# Nanobody mutations against UPF0102 protein OMM_06521

The target is UPF0102 protein OMM_06521 from Desulfobacterales.

Target sequence: MKDKRHQLGKDSETLAVNYLLENGYTIIQRNFRTKGGEIDIIARENNTLVFVEVKSRTSTRYGHALQSLTHRQKKRLTKTALMYLHQHQMKNQSARFDVVAIQKKQYTGTDIRLIKNAFEIMS

Starting nanobody (VHH), numbered sequentially along the chain: QVQLVETGGGLVQPGGSLKLSCAASGSTISSYYTGWYRQAPGKQRELVATMYGGRIRFSEDSVKGRFTISRDNAKNTVYLQMNSLKPEDTAVYYCNAQRVGDDVDNYWGQGTQVTVSS

Modelled complex:
Amino acid sequence: MKDKRHQLGKDSETLAVNYLLENGYTIIQRNFRTKGGEIDIIARENNTLVFVEVKSRTSTRYGHALQSLTHRQKKRLTKTALMYLHQHQMKNQSARFDVVAIQKKQYTGTDIRLIKNAFEIMS
Amino acid sequence: QVQLVETGGGLVQPGGSLKLSCAASGSTISSYYTGWYRQAPGKQRELVATMYGGRIRFSEDSVKGRFTISRDNAKNTVYLQMNSLKPEDTAVYYCNAQRVGDDVDNYWGQGTQVTVSS
């Protein structure tokens, strides 16, 4: 039986990719994984490398997908991003984290928000 | 695997028009997000316009009123029609094509120079 949670996650990530493309980003890579973490999307806006986290939630009557990342999550993402920069010899590359927040509403479609520079990469 | 070649740049007076072409080879361009970017000397590359299927986006309203993006599937070519050109439109114009599935296909042309004389 196909895992519906896997398919829902892939659908949300595809929505995020399409949204980023429509907003002038170019996509470099998806699903960069290390033992310590994963980055959903790596993209570029102009000369800036952008690490993108996709957050999604099926809406209840009162819920939002805009919840802040925890300190632990930010730390894990930062370490993973620094590993990417190291592996690609991009020490002097301008870089940031963005969040694509997706809220799927039961009757009114999907709300997508792009939060640029959602937190800073620790140097 | 995909090659993009921009043509149609040149020198033009303010108020003039140019039509840029981005000819693609190696794959069918209609399955890609396509776009035009530009880079003026000493500046960052910036979005001008994108197209996917019937959806078109422009970077700003002043470009939207003057520029048109289109595609000819038979010629495998994307166009940027630029009207009412201004000196601030002077830049190298680049074509981009992306298709994002499990793998990322992301291709750039070498660019074509547009110069609007003052």
């Amino acid at each position: 039986m196909k895992d519906k949670r896997h398919q829902l996650g892939k659908d949300s990530e595809t929505l995020a990719v399409n949204y980023l493309l429509e907003n002038g980003y170019t996509i470099i890579q998806r699903n960069f994984r290390t033992k310590g973490g994963e980055i959903d999307i790596i993209a570029r806006e102009n000369n800036t490398l952008v690490f993108v986290e996709v957050k999604s939630r099926t809406s209840t009557r009162y819920g939002h997908a805009l919840q802040s990342l925890t300190h632990r999550q930010k730390k894990r993402l930062t370490k993973t991003a620094l590993m990417y920069l190291h592996q690609h010899q991009m020490k002097n590359q301008s870089a940031r984290f963005d969040v694509v927040a997706i809220q799927k509403k039961q009757y009114t479609g999907t709300d997508i928000r792009l939060i640029k520079n959602a937190f800073e990469i620790m140097s | 695997q995909v090659q993009l070649v921009e043509t149609g740049g040149g020198l033009v007076q303010p108020g003039g028009s140019l039509k840029l072409s981005c000819a693609a080879s190696g794959s069918t361009i209609s399955s890609y997000y396509t776009g035009w970017y530009r880079q003026a000397p000493g500046k960052q590359r910036e979005l001008v316009a994108t197209m996917y299927g019937g959806r078109i986006r422009f970077s700003e309203d002043s470009v939207k009123g003057r520029f048109t993006i289109s595609r000819d599937n038979a010629k495998n070519t994307v166009y940027l029609q630029m009207n009412s050109l201004k000196p601030e439109d002077t830049a190298v114009y680049y074509c981009n094509a992306q298709r994002v599935g499990d793998d990322v296909d992301n291709y750039w042309g070498q660019g074509t120079q547009v110069t609007v004389s003052s």

All structures and effects here are a structural model's predictions, plausible but never measured.

## Y33E/R57D

With Y33E/R57D, computed binding goes down sharply from the starting design, and no reliable pose emerges. The binder's Y33, in CDR1, hydrogen-bonds to target N18 and rests against N18, L21 and E22, while its R57, in CDR2, hydrogen-bonds to the E22 backbone. Both mutations bring a negative charge toward that glutamate, so repulsion is a plausible cause.

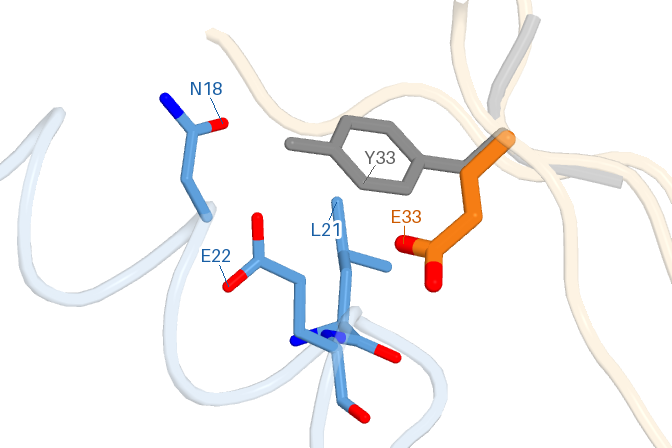
Y33E overlaid on the earlier pose near target N18, L21 and E22, with the old side chain gray, the new one orange and target residues blue. The close-ups each come from a single predicted structure, whose polar contacts are dashed; the description keeps to bonds found in a majority of the models.

## Y33A/V100K

The Y33A/V100K candidate scores far below the starting design and has no dependable placement. Alanine removes the ring that covers target L21 and E22. In CDR3, lysine puts a charge where the binder's V100 meets the nonpolar target residues V17 and I27. Either change could account for the loss.

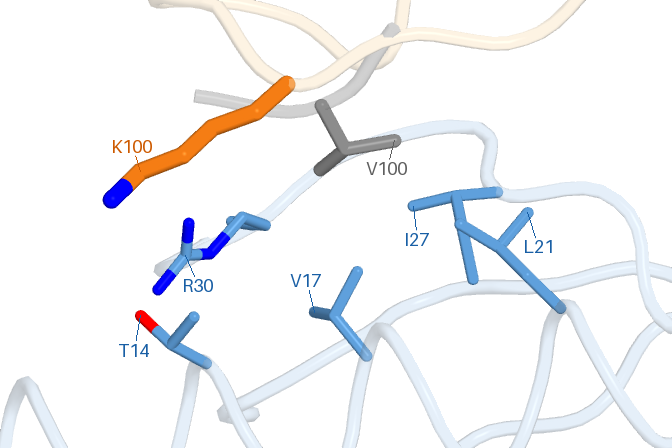
V100K overlaid on the earlier pose near target V17, L21, I27 and R30.

## V100I/N106W

V100I/N106W is computed to be strongly unfavorable, leaving the binding mode uncertain. Isoleucine keeps binder position 100 nonpolar but adds bulk against target V17 and I27. Tryptophan replaces a small CDR3 amide that hydrogen-bonds to the target's I27 backbone. Crowding at either site is possible, as is a cost from losing that bond.

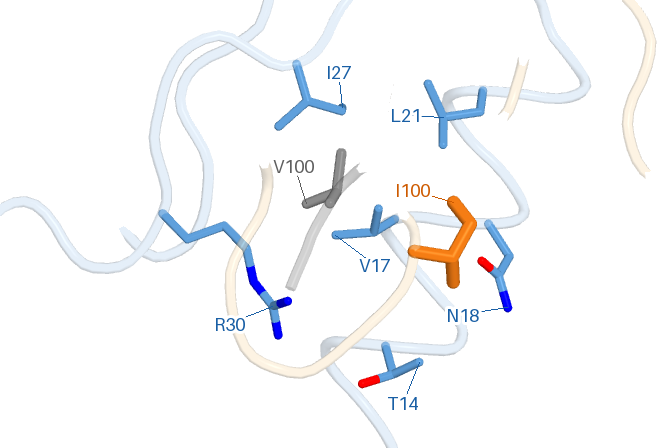
V100I beside target V17, L21 and I27.

## Y33F/R55G

Computed binding goes down with Y33F/R55G. The binder's F33 still touches target L21 and E22, but has no hydroxyl to bond with N18. Glycine in CDR2 gives up the salt bridge from R55 to target E22, and the binder's R57 also loses its bond to the E22 backbone. These polar losses probably contribute, in unknown shares.

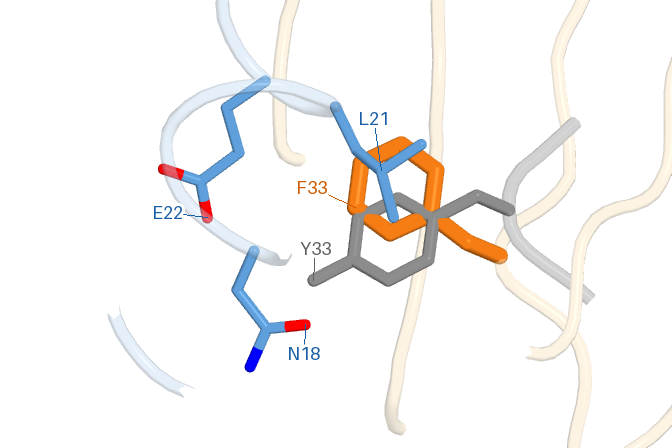
Y33F beside target N18, L21 and E22.

## Q98L

Q98L scores below the starting design. The binder's Q98, in CDR3, lies against target L21 and T26 and hydrogen-bonds to the backbone of Y25 and I27. Leucine retains only the L21 contact. The exposed backbone along this target strand appears to need a polar partner, which a hydrocarbon side chain cannot provide.

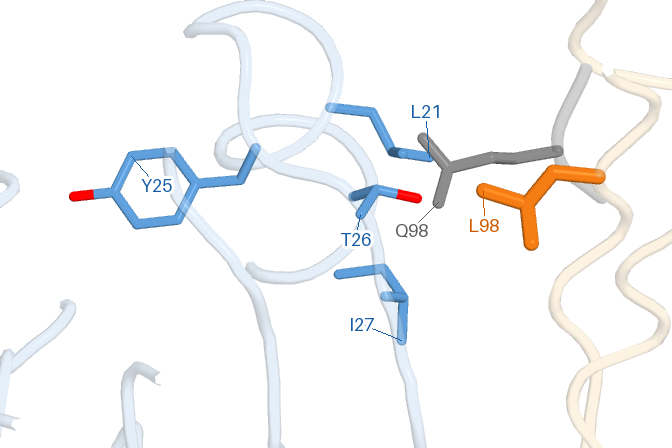
Q98L beside target L21, Y25, T26 and I27.

## Y33R

Y33R is computed to be favorable, and this candidate becomes the current lead. Arginine keeps the contact with target L21 and trades tyrosine's bond to N18 for hydrogen bonds to the L21 and Y25 backbone. Its guanidinium group is well suited to backbone carbonyls.

The binder's Y52, in CDR2, now hydrogen-bonds to target N18 and lies against N18 and L21, effectively inheriting the old role of Y33. Together these gains seem to outweigh the loss of the bond from binder R57 to the target's E22 backbone.

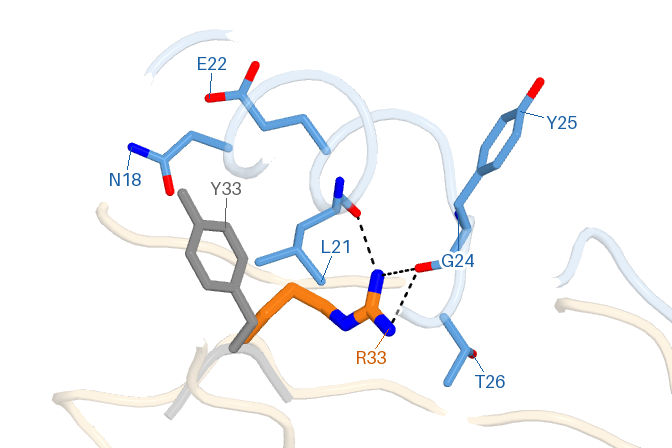
Y33R beside target N18, L21, E22 and Y25.

## Y52H

Against the current lead, Y52H brings computed binding down. Histidine still meets target L21 and E22, but loses both the hydrogen bond and the packing that tyrosine has with N18. The smaller ring probably covers too little of this helix face.

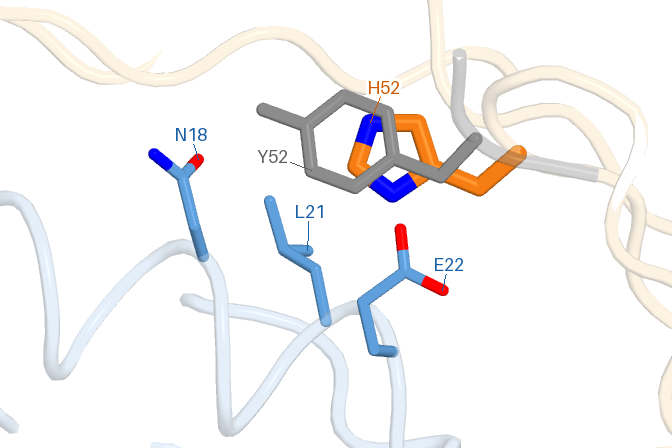
Y52H beside target N18, L21 and E22.

## Y52F

Y52F scores about level with the current lead and is not carried forward. Phenylalanine loses the hydrogen bond to target N18 yet stays in contact with N18, L21 and E22. Alongside the histidine result, this suggests that coverage by the six-membered ring matters more than the hydroxyl.

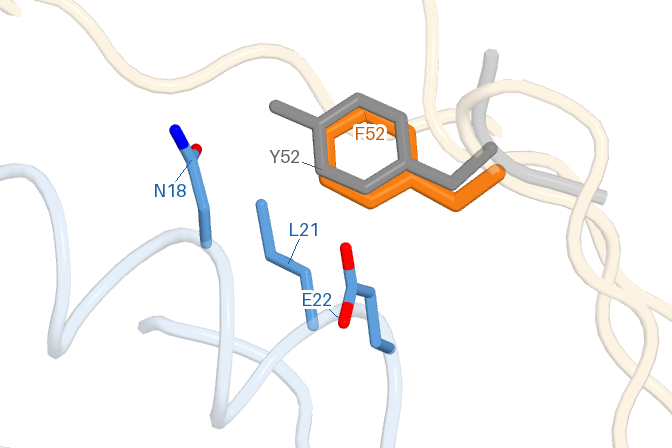
Y52F beside target N18, L21 and E22.

## Q98W/V100M

Q98W/V100M falls far below the current lead, with no trustworthy pose. In the lead, the binder's Q98 hydrogen-bonds to the target's I27 backbone, and V100 sits against target V17, I27 and R30. Tryptophan removes the amide and adds a large ring, while methionine is longer and more flexible than valine. This part of CDR3 may have little spare room.

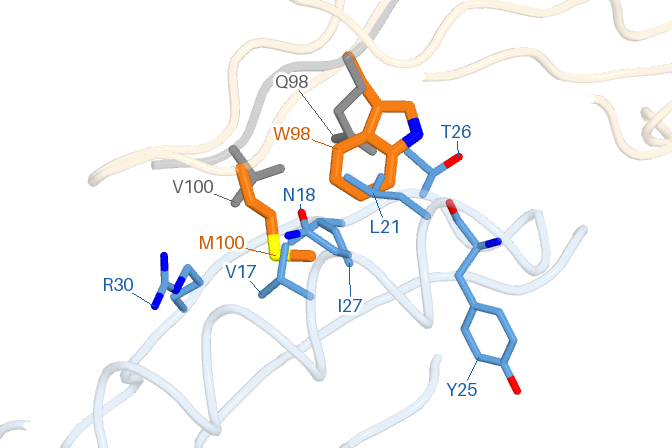
Q98W and V100M overlaid on the earlier pose near target V17, L21, T26, I27 and R30.

## T34V/V104I

Computed binding goes up with T34V/V104I, making this candidate the current lead. Binder position 34, in CDR1, has no consistent target contact before or after. In CDR3, V104 touches target I27 and I28, whereas I104 touches I27 and Q29. The extra carbon may fit the strand better, or V34 may help indirectly by supporting the binder's fold. The contacts do not settle which.

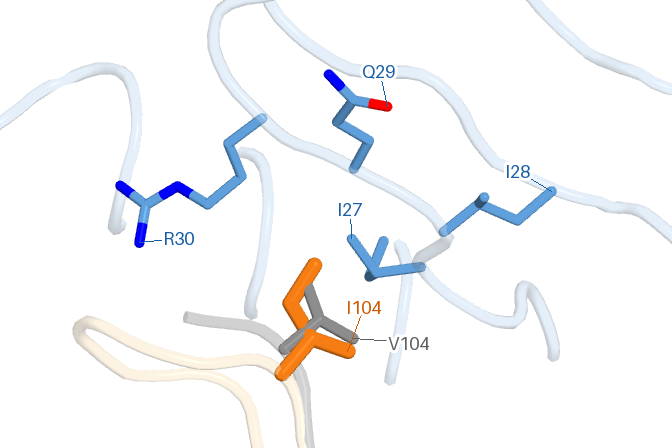
V104I beside target I27, I28 and Q29.

## R33Y/I104V

R33Y/I104V, which restores two starting residues, is computed to be strongly unfavorable. The binder's Y33 rests on target L21 and E22 without arginine's hydrogen bonds to T26 and to the L21 and Y25 backbone. Binder Y52 lets go of target N18, and framework residue Q44 loses its bond to target N47.

V104 touches target I27 through R30, and binder N106 regains its bond to the I27 backbone, but these do not compensate. The drop fits the earlier benefit of R33, although position 104 may share in it.

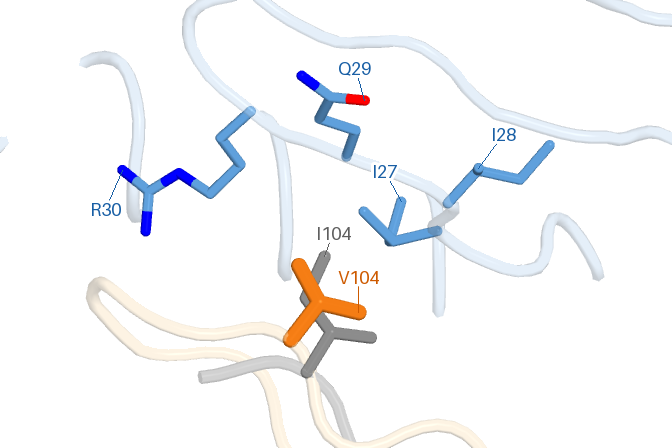
I104V beside target I27, I28, Q29 and R30.

## R33E/N96Q

For R33E/N96Q, computed binding goes down steeply and the model cannot place the binder with confidence. Glutamate cannot donate the hydrogen bonds that R33 makes to the target's L21 and Y25 backbone, and its charge is a poor match for carbonyl oxygens. The binder's N96, in CDR3, only grazes target T26. The charge reversal is the likelier cause, but the longer Q96 could also interfere.

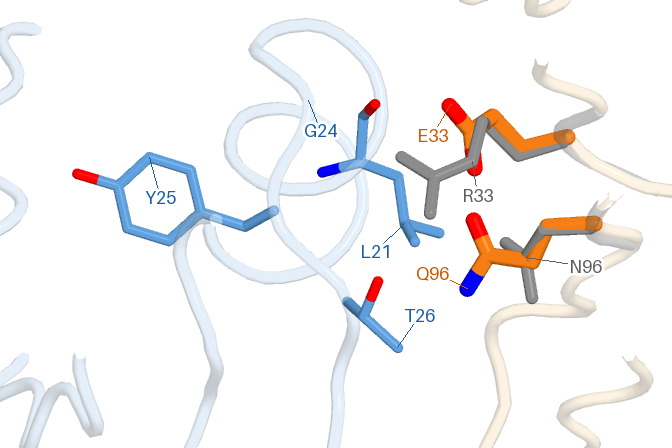
R33E and N96Q overlaid on the earlier pose near target L21, G24, Y25 and T26.

## V100I/N106R

The V100I/N106R candidate scores far below the current lead and lacks a convincing pose. The binder's V100 nestles against target V17, L21 and I27, while N106 just brushes T26. Both replacements are larger, and arginine adds a charge. V100I also appears in the unfavorable V100I/N106W, hinting at a tight site, but a bulky residue at 106 could equally explain both results.

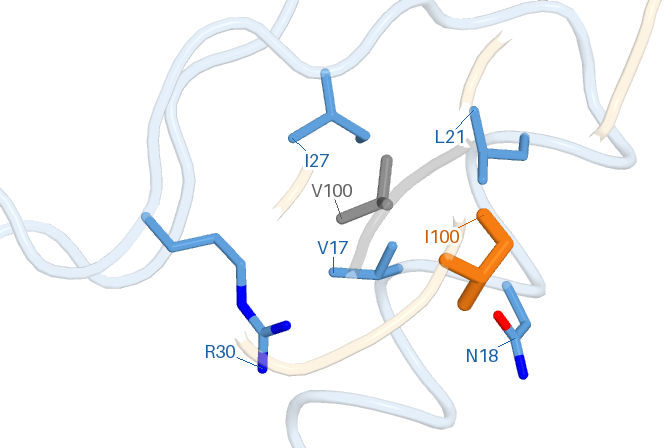
V100I beside target V17, N18, L21 and I27.

## T50S/R57K

T50S/R57K, both in CDR2, scores above the current lead and takes its place. The binder's T50 lightly touches target E22 and G24, and S50 only G24. In the previous lead, R57 hydrogen-bonds to the side chain and backbone of target N23. K57 instead lies against N23 and G24, and remains near the like-charged target K116.

Binder R33 shifts a hydrogen bond from the target's L21 backbone to that of G24 and packs against T26. Binder Q44 loses its bond to target N47, and Q98 its contact with L21. The smaller side chains may let the binder settle better around G24, though these mixed changes offer no clear explanation.

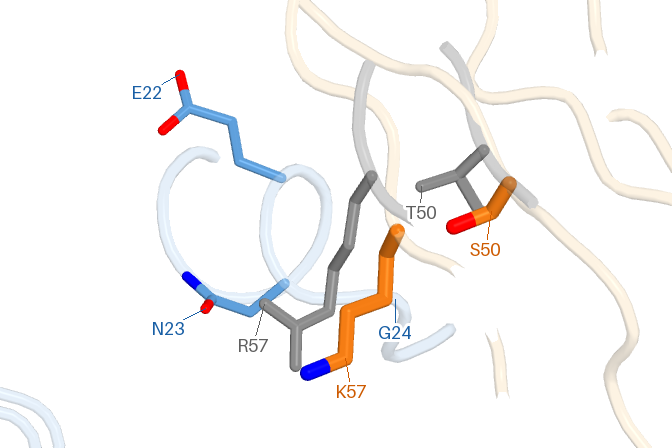
R57K and T50S beside target E22, N23 and G24.

## Y52D/G101V

Y52D/G101V is computed to be highly unfavorable, and no well-defined complex results. Aspartate removes the binder's ring from target N18, L21 and E22 and sets a negative charge near the glutamate. The binder's G101, in CDR3, hydrogen-bonds through its backbone to target R30, possibly in a conformation that valine adopts poorly. Either mutation could disrupt the fit.

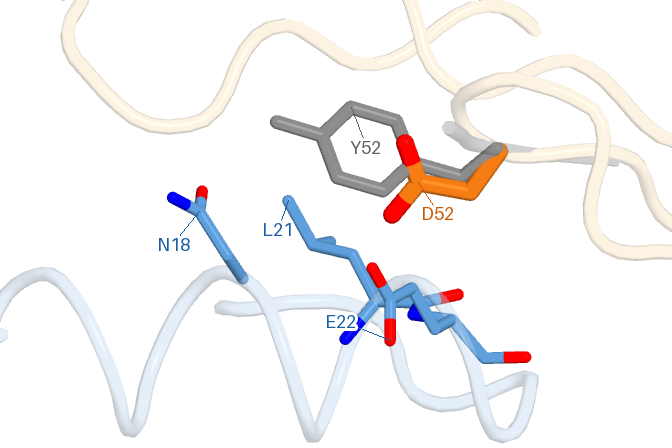
Y52D overlaid on the earlier pose near target N18, L21 and E22.

## S50T/K57D

Computed binding drops far below the current lead with S50T/K57D, and the pose becomes unreliable. Aspartate might be expected to relieve repulsion between binder K57 and target K116. However, it is much shorter than the lysine that lies along target N23 and G24, and it brings an acid near E22. Since T50 is tolerated in earlier leads, aspartate is the stronger suspect.

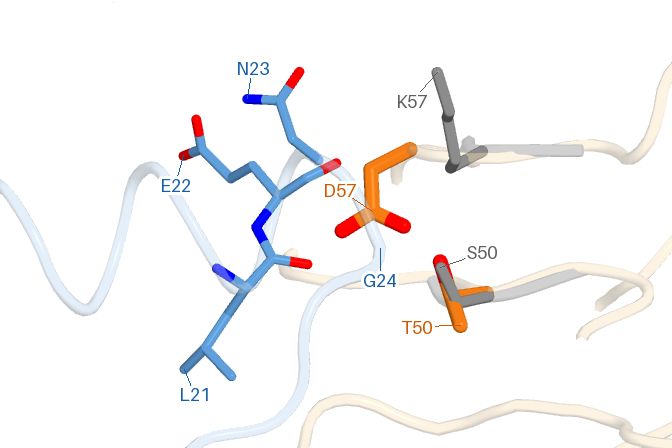
K57D and S50T overlaid on the earlier pose near target E22, N23 and G24.

## R33K/I104L

R33K/I104L is computed to be unfavorable. The binder's K33 keeps the contact with target L21 and the bond to the Y25 backbone, but loses the G24 backbone bond and the packing on T26. Both K33 and framework Y37 now hydrogen-bond to target T26. Binder L104 retains target I27 and I28 but loses Q29. Shape seems to matter beyond charge or hydrophobicity at one or both positions.

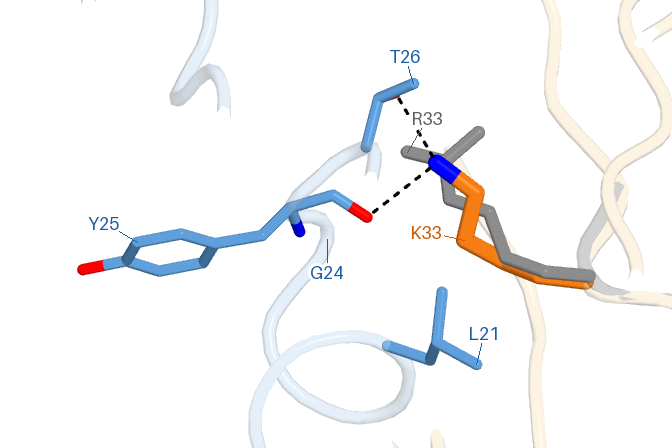
R33K beside target L21, G24, Y25 and T26.

## Y52N

Y52N sends computed binding down sharply. Asparagine hydrogen-bonds to the target's N18 backbone and still touches L21 and E22, but no longer packs on N18. Elsewhere, binder R33 loses its packing on target T26, and K57 moves away from target G24 and K116. As with histidine and phenylalanine, the outcome tracks coverage of N18 better than hydrogen bonding, suggesting that a full-sized ring helps seat the binder.

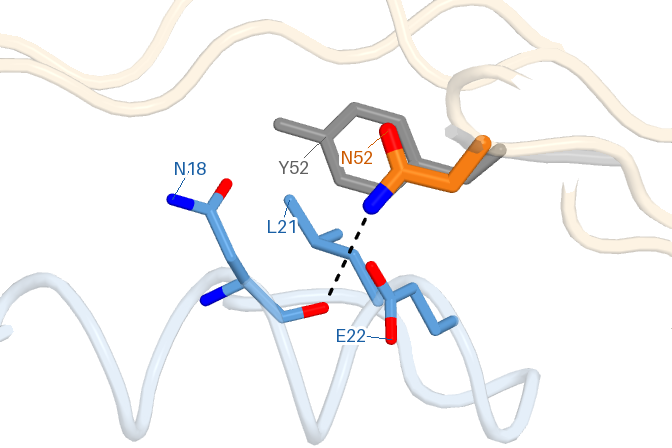
Y52N beside target N18, L21 and E22.

## The final design

The best candidate carries Y33R/T34V/T50S/R57K/V104I. It scores far above the starting design, and its interface is predicted with confidence.

Final sequence: QVQLVETGGGLVQPGGSLKLSCAASGSTISSYRVGWYRQAPGKQRELVASMYGGRIKFSEDSVKGRFTISRDNAKNTVYLQMNSLKPEDTAVYYCNAQRVGDDIDNYWGQGTQVTVSS

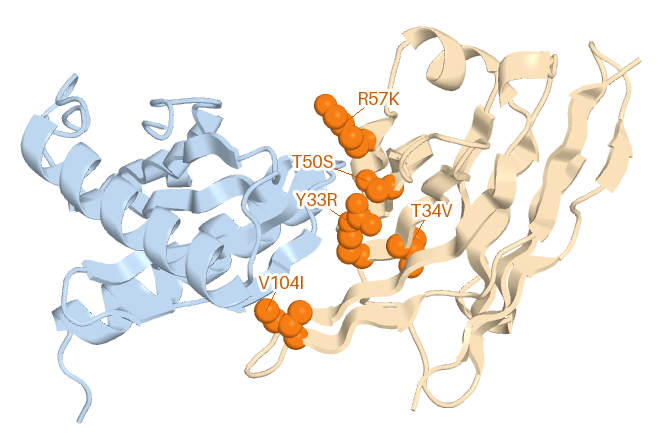
The final complex, with the target pale blue, the binder pale orange and side chains that differ from the start as orange spheres.

## What the predictions favor

The predictions favor a binder that covers the target's helix from V17 to N23, the turn at G24 and Y25, and the strand from T26 to R30. At binder position 33 they favor arginine, which packs on target L21 and T26 and bonds to the G24 and Y25 backbone. Position 52 calls for tyrosine or phenylalanine across target N18, L21 and E22. Position 98 suits glutamine, which bonds to the target's I27 backbone. Single mutations support each of these choices.

The other preferences rest on paired mutations and are less certain. In CDR3, the predictions favor a compact V100 against target V17, L21 and I27, G101 with its backbone bond to target R30, and I104 along target I27 to Q29. In CDR2, they favor R55 beside target E22, and K57 with a small S50 near target N23 and G24. Binder framework residues Q44, R45 and L47 add contacts with target N46 and N47, but are never varied.

The model disfavors smaller polar residues at binder position 52 and leucine at 98. Acidic residues at 33, 52 or 57, and larger side chains at 98, 100, 101 or 106, also look best avoided, since every candidate carrying one is predicted to bind much more weakly.